# Mutating a minibinder against a DUF4376 domain-containing protein

Target, a DUF4376 domain-containing protein: MKYWKQGFYDEPIEGSVEIEDDYYNDLLEGQSEGKEIYEGDNGVPILVEHEYSIDEIKEMKVNRILLYDKSKAVNSFTLSGKEMWLDKDTRVGLKNSISIEQDMGRTETVLWFDGVKYTIPILNALAMLNSLELYALDCYNVTQLHLAAIKKMYIVSQIEEYDYTVGYPEKLLFE

Starting binder: GRRDFDQDKLEEMAQQYIDDPDDLLSQFDDKYRDDAEVFFSELAFPLKHGHGIAGYLRRLQNDFSDEDLEEINKVIER

Predicted structure:
Amino acid sequence: MKYWKQGFYDEPIEGSVEIEDDYYNDLLEGQSEGKEIYEGDNGVPILVEHEYSIDEIKEMKVNRILLYDKSKAVNSFTLSGKEMWLDKDTRVGLKNSISIEQDMGRTETVLWFDGVKYTIPILNALAMLNSLELYALDCYNVTQLHLAAIKKMYIVSQIEEYDYTVGYPEKLLFE
Amino acid sequence: GRRDFDQDKLEEMAQQYIDDPDDLLSQFDDKYRDDAEVFFSELAFPLKHGHGIAGYLRRLQNDFSDEDLEEINKVIER
């Protein structure tokens, strides 16, 4: 015998419902198949198929779009044959610092990627950073179009089959 | 192999993702980290809504390569 009150017990507790061992095993089998155990009207646990609402399905798709937007599939570039990534704060900070170096009459700057030091002409570094910002702006606009498309959908299969990987600009290659 | 996941451990890891995503994701090599983030953020979804993961896990596995699922399972079994 098992006893149900917001969970299963081997001993009766106040307000629990007695469950036959065969019925308990049926509940566990259904749970292993992806069904959920809910309390029925008479306090007896029952198996229920969980169905996600269209809003929940949209939320899941939006999450995938946002994660794709920040992933290396979108936010990487190639420098001298190596795939690299710079977050926005780093790009903004580097542009500011390198612009100051230029104003002070320097012609080269130092960048660090994955512990490796790169010495680059300032004009090349600033051109690269400007190109990365325009690329990021284009990616942002594509992501917003995908998000807006999902918001307007009312058919689950359209939401699930939506390909949010299309429309992004070609990744930038430097040198 | 996709039905071989220890679901109790997966729930614990999905809860860890809810609590501290970076800590969980640091357990994965950089190559797999983006895919692991998608996997656990989606497993966290039923948990955040008060549901078990079993039904969602079955659907989710269809979206990942066997290589990704093997790597996730390796980390779970630690």
């Amino acid at each position: 015998m098992k006893y149900w009150k917001q969970g299963f017990y081997d001993e009766p507790i106040e307000g629990s419902v007695e469950i036959e061992d065969d019925y308990y095993n049926d509940l566990l089998e259904g749970q292993s198949e992806g069904k959920e155990i809910y309390e029925g009207d008479n306090g007896v646990p029952i198996l229920v198929e969980h169905e996600y609402s269209i809003d929940e399905i949209k939320e899941m798709k939006v999450n995938r779009i946002l994660l794709y937007d920040k992933s290396k599939a979108v936010n990487s570039f190639t420098l001298s044959g190596k795939e690299m990534w710079l977050d926005k704060d780093t790009r903004v900070g580097l542009k500011n610092s390198i612009s100051i170096e230029q104003d002070m009459g320097r012609t080269e700057t130092v960048l660090w990627f994955d512990g490796v030091k790169y010495t680059i002409p300032i004009l090349n570094a600033l051109a690269m950073l400007n190109s990365l910002e325009l690329y990021a702006l284009d990616c942002y606009n594509v992501t917003q179009l995908h998000l807006a498309a999902i918001k307007k959908m009312y058919i689950v299969s359209q939401i699930e089959e939506y390909d949010y990987t299309v429309g992004y600009p070609e990744k930038l290659l430097f040198e | 192999g996709r039905r071989d996941f220890d679901q109790d451990k997966l729930e614990e890891m999905a809860q860890q993702y809810i609590d501290d995503p970076d800590d969980l994701l640091s357990q994965f090599d950089d190559k797999y980290r983006d895919d692991a983030e998608v996997f656990f953020s989606e497993l966290a979804f039923p948990l955040k809504h008060g549901h078990g993961i079993a039904g969602y896990l079955r659907r989710l596995q269809n979206d990942f390569s066997d290589e990704d699922l093997e790597e996730i399972n390796k980390v779970i079994e630690r």

All structures and effects on binding described here are computed, not measured.

## D34E and H51Y

Briefly, what do D34E and H51Y together do to binding?

Prediction: They improve it. On the binder's helix 3, Glu34 keeps the aspartate's contact with target Ser71 and its hydrogen bond to the backbone of target Lys72, and now also rests against that lysine. In a binder loop, His51 touches target Glu36 and His50, hydrogen-bonding to the former. Tyr51 leaves Glu36, lies against target His50, Tyr52 and Glu56, and hydrogen-bonds to Glu56. Either mutation could explain the gain, and this mutant becomes the working design.

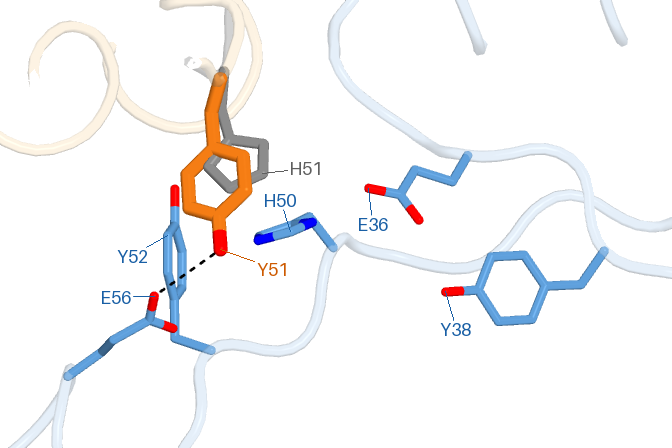
H51Y, with the old side chain in gray, the new one in orange, and target Glu36, Tyr38, His50, Tyr52 and Glu56 in blue. These views use one predicted model apiece and draw its polar contacts as dashes; some don't hold up in repeat predictions, and the text doesn't count them.

## Y56Q

Is Y56Q a neutral change as far as binding goes?

Prediction: No, it's highly beneficial. Tyr56, on the binder's helix 4, presses against target Tyr52 and Met60, whereas glutamine only grazes them. Reduced contact does not explain the gain, though the bulky ring may have been a poor fit here. Y56Q joins the working design.

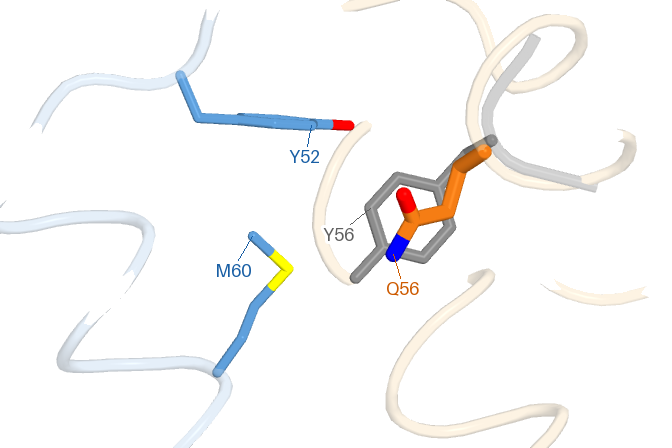
Y56Q beside target Tyr52 and Met60.

## S41Y

Is binding to the target diminished in the S41Y mutant?

Prediction: No, it is about the same. Ser41, on the binder's helix 3, hydrogen-bonds to target Asn63, while tyrosine leans on target Met60 and Asn63. Binder Glu42 shifts its packing from target Arg64 to Met60, and binder Tyr51 loses its contact with target Tyr52 and its hydrogen bond to target Glu56. Gains and losses may cancel, and Ser41 stays.

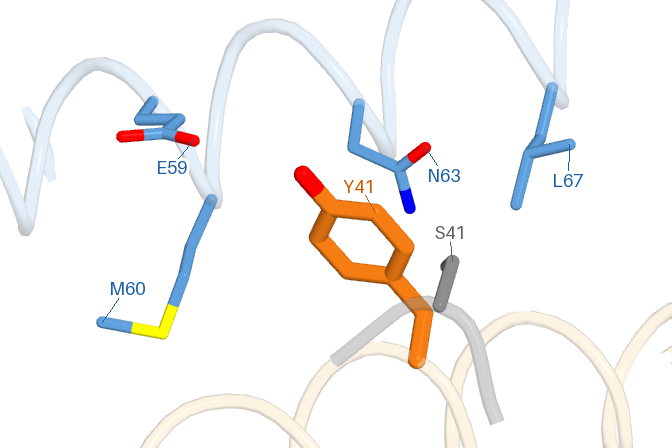
S41Y with target Glu59, Met60, Asn63 and Leu67.

## R59E

In short, how does R59E affect binding?

Prediction: It impairs it. Arg59, on the binder's helix 4, hydrogen-bonds to the backbone of target His50 and lies against target Tyr52. Glutamate, shorter and unable to donate that bond, finds no lasting partner. Binder Arg58 also loses its salt bridge to target Glu49, and binder Val38 parts from target Arg64 and Leu67. The working design keeps Arg59.

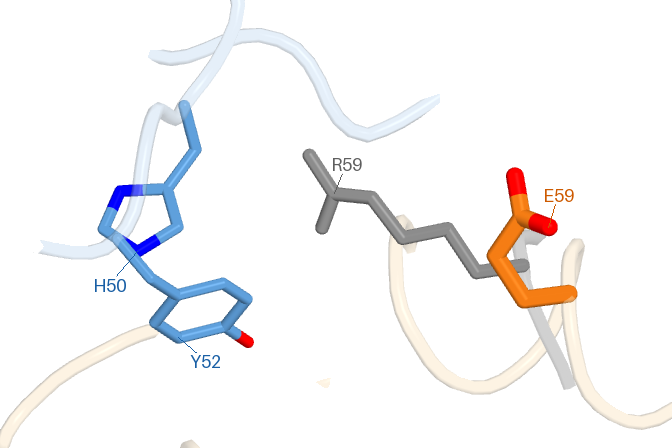
R59E with target His50 and Tyr52.

## R58E

Is R58E neutral for binding?

Prediction: No, it's severely detrimental. From helix 4, binder Arg58 hydrogen-bonds to the backbone of target Glu33 and forms a salt bridge with target Glu49. Glutamate holds on to neither, and this acidic patch probably repels it. Binder Arg59 also loses its bond to the target His50 backbone, although binder Asp63 gains packing against target Arg64. Arg58 is retained.

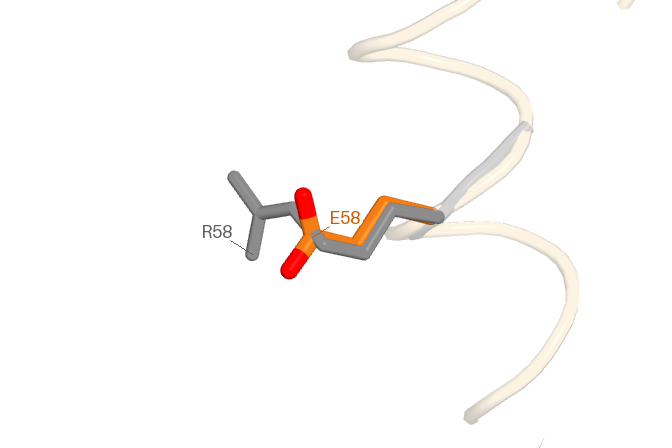
R58E, with the old binder laid onto the new pose and no target residue near enough to draw.

## E34D

Does E34D diminish binding?

Prediction: No, it is essentially undiminished. Back to aspartate, binder position 34 stops packing against target Lys72 but still bonds to its backbone and touches target Ser71. The extra length seems to matter little, which suggests that H51Y supplied the first mutant's gain. The working design keeps Glu34.

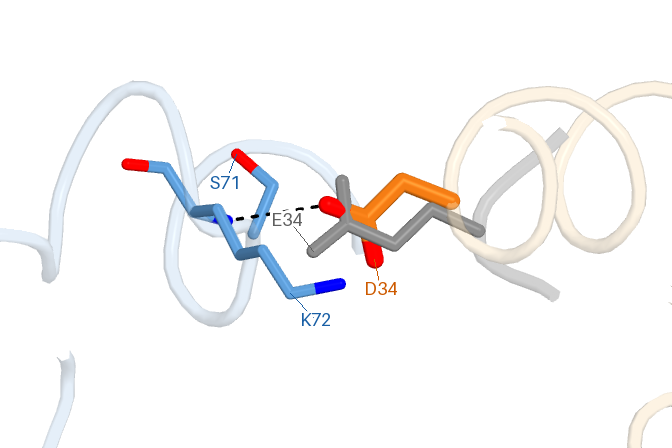
E34D beside target Ser71 and Lys72.

## G55S

Briefly, what does G55S do to binding?

Prediction: It has no appreciable effect. Gly55, on the binder's helix 4, only brushes target Gly34. Serine touches target Glu49 and His50, hydrogen-bonding to the first and to the backbone of the second, and binder Ala54 gains a backbone bond to target Glu33. However, binder Arg59 loses its own bond to the His50 backbone, so the serine may largely trade one interaction for another. Gly55 stays.

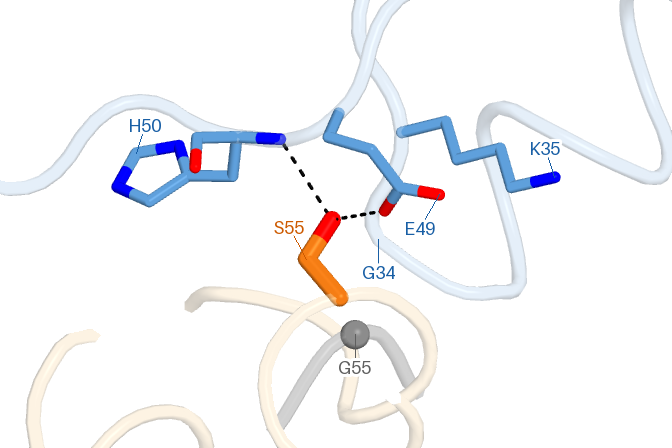
G55S with target Gly34, Lys35, Glu49 and His50.

## P46V

As far as binding goes, is P46V a neutral change?

Prediction: No, it's beneficial. Pro46, on the binder's helix 3, hardly reaches target Tyr52, while valine sits against it. Other contacts appear: binder His49 meets target Glu56, binder Gln56 hydrogen-bonds to target Tyr52, and binder Arg58 lies along target Lys35. Packing is lost between binder Glu42 and target Arg64, and between binder Phe45 and target Tyr52. Valine's nonpolar branch plausibly suits the aromatic ring, and removing proline may let the helix settle. P46V is carried forward.

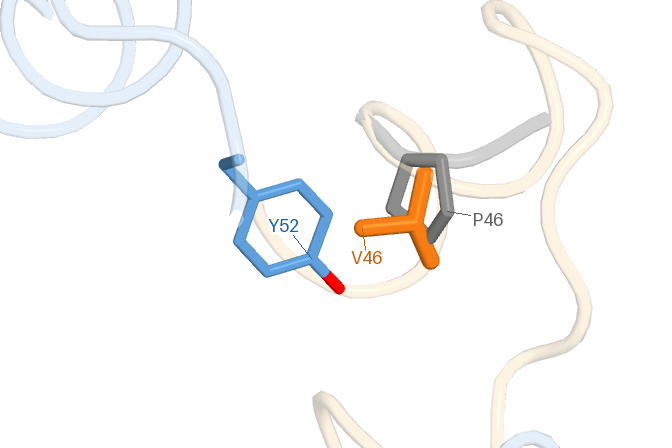
P46V beside target Tyr52.

## S41Y and E42D

Is binding diminished in the mutant carrying both S41Y and E42D?

Prediction: Yes, greatly. On helix 3, binder position 41 exchanges its hydrogen bond to target Asn63 for simple packing, while binder Asp42 keeps the glutamate's salt bridge to target Arg64. These contacts do not explain so large a drop, though a shorter acid might reach the arginine only with strain. Neither mutation is kept.

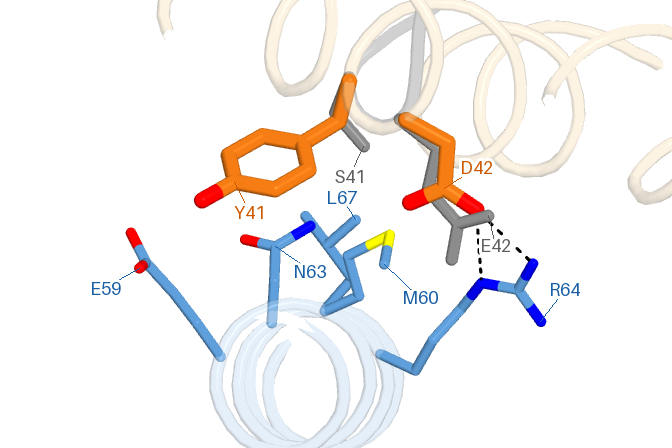
S41Y and E42D with target Glu59, Met60, Asn63, Arg64 and Leu67.

## S41Y in the Val46 design

In short, how does S41Y alone affect binding now?

Prediction: It makes little difference. Binder Tyr41 again rests on target Asn63 in place of serine's hydrogen bond, and binder Glu42 and Gln56 gain contact with target Met60. The preceding loss therefore probably comes from E42D, either alone or in combination with the tyrosine. Ser41 remains.

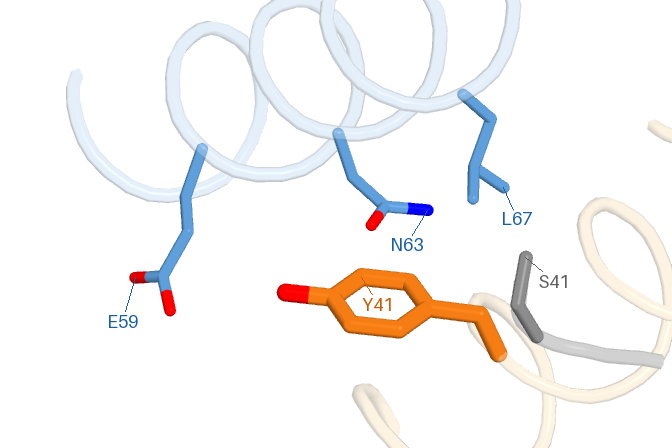
S41Y with target Glu59, Asn63 and Leu67.

## E37D and G52S

Are E37D and G52S together neutral for binding?

Prediction: Yes, roughly neutral. On helix 3, binder Asp37 still touches target Leu67 but lacks the glutamate's salt bridge to target Lys70. In the binder's loop, Gly52 has no steady partner, and serine just skims target Gly34. Binder Arg58 also parts from target Lys35, losing both packing and a close approach of like charges, a relief that might offset the missing bridge. The working design is unchanged.

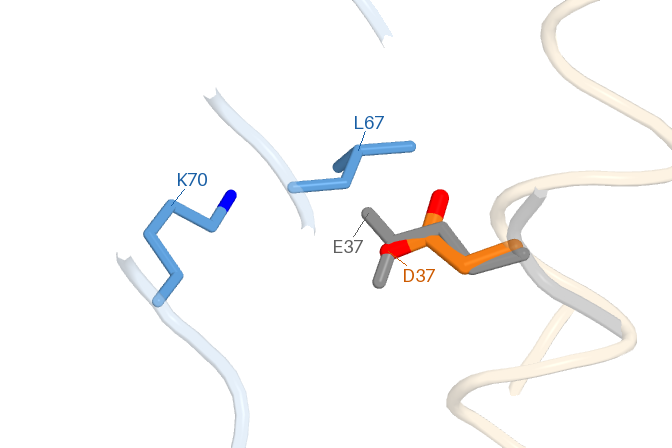
E37D with target Leu67 and Lys70.

## K74R

Is binding to the target diminished by K74R?

Prediction: No, it is about the same. Position 74 is on the binder's helix 5, where neither lysine nor arginine makes lasting contact with the target, and the charge is conserved. Lys74 stays.

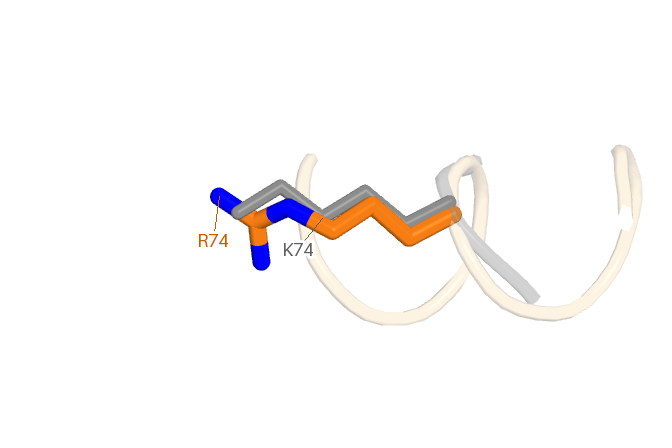
K74R, with no target residue near enough to draw.

## E34K

Briefly, what does E34K do to binding?

Prediction: It impairs it. Binder Lys34 still touches target Ser71 but loses the glutamate's packing and backbone hydrogen bond with target Lys72. The salt bridge from binder Asp30 to that lysine also disappears. Since either acid serves at position 34, repulsion between the two lysines is a likely cause. Glu34 is retained.

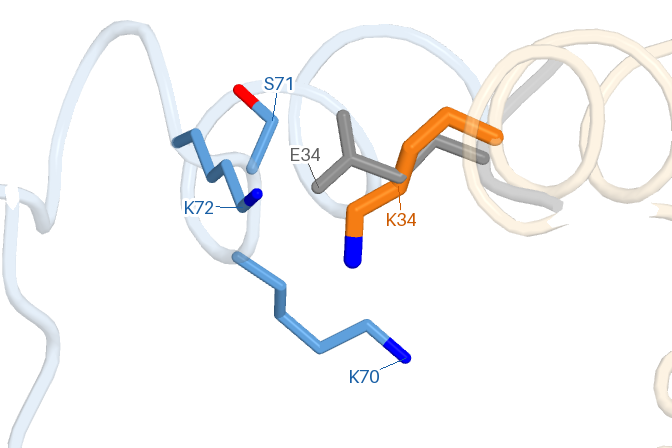
E34K with target Lys70, Ser71 and Lys72.

## G52S

Is G52S on its own a neutral change for binding?

Prediction: Yes, essentially neutral. Where binder Gly52 makes no steady contact, serine only grazes target Glu33 and Gly34, apparently too lightly to matter. This suggests that E37D was also close to neutral in the earlier pair. Gly52 stays.

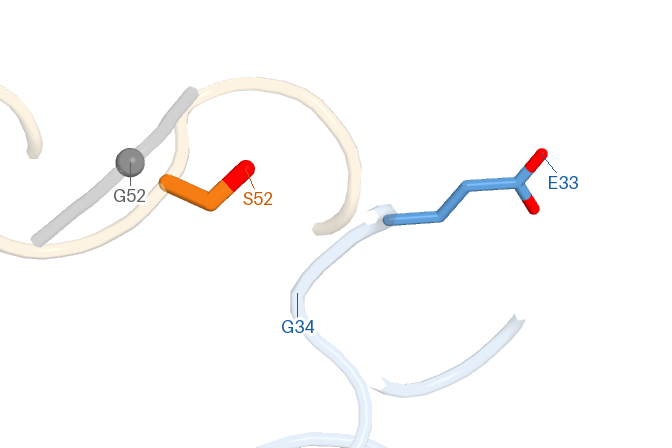
G52S near target Glu33 and Gly34.

## F45K

Is binding diminished in the F45K mutant?

Prediction: Yes, severely. Phe45, on the binder's helix 3, nestles against target Glu56, Glu59 and Met60. The lysine mutant cannot be placed reliably on the target, so its contacts are unknown. Although the nearby acids might seem to invite a positive charge, this spot probably favors a broad nonpolar group covering the methionine and the glutamates' carbon chains. Phe45 is kept.

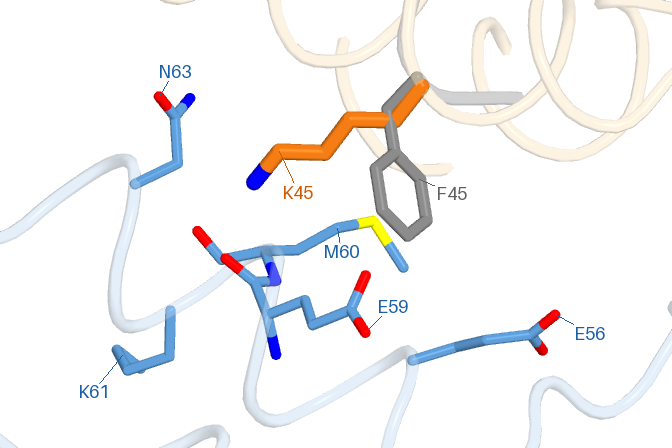
F45K laid onto the earlier design's pose, with target Glu56, Glu59, Met60, Lys61 and Asn63.

## The final design

The best design carries D34E, P46V, H51Y and Y56Q. It is predicted to bind far better than the starting binder, with a confidently modelled interface.

Final binder: GRRDFDQDKLEEMAQQYIDDPDDLLSQFDDKYREDAEVFFSELAFVLKHGYGIAGQLRRLQNDFSDEDLEEINKVIER

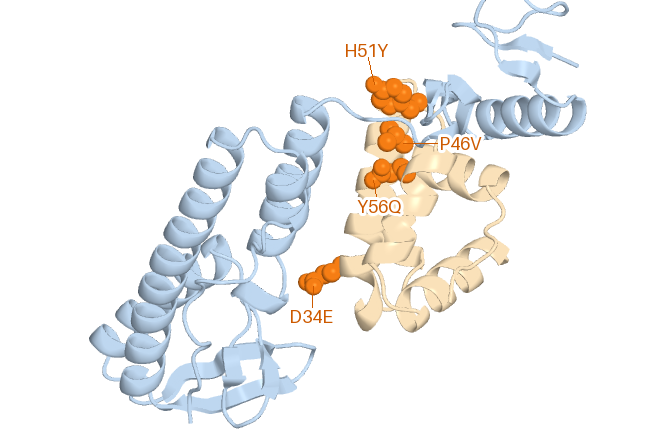
The final complex, with the target in pale blue, the binder in pale orange and the mutated side chains as orange spheres.

## What does this target want from a binder?

Around target Tyr52, Glu56 and Met60, the predictions favor well-fitted packing: binder Phe45, a small nonpolar Val46 and probably Tyr51, with glutamine preferred to tyrosine at binder position 56.

On either side, they favor complementary charges. Binder Arg58 pairs with target Glu49, and both it and binder Arg59 donate hydrogen bonds to the target's backbone. Acids at binder positions 30 and 34 face target Lys72, while binder Glu42 and Asp63 pair with target Arg64.

The predictions argue against glutamate at binder positions 58 and 59, lysine at 34 and 45, and shortening Glu42, at least alongside Tyr41. The mutations tried at binder positions 37, 41, 52, 55 and 74 otherwise appear tolerated but bring no expected gain in binding.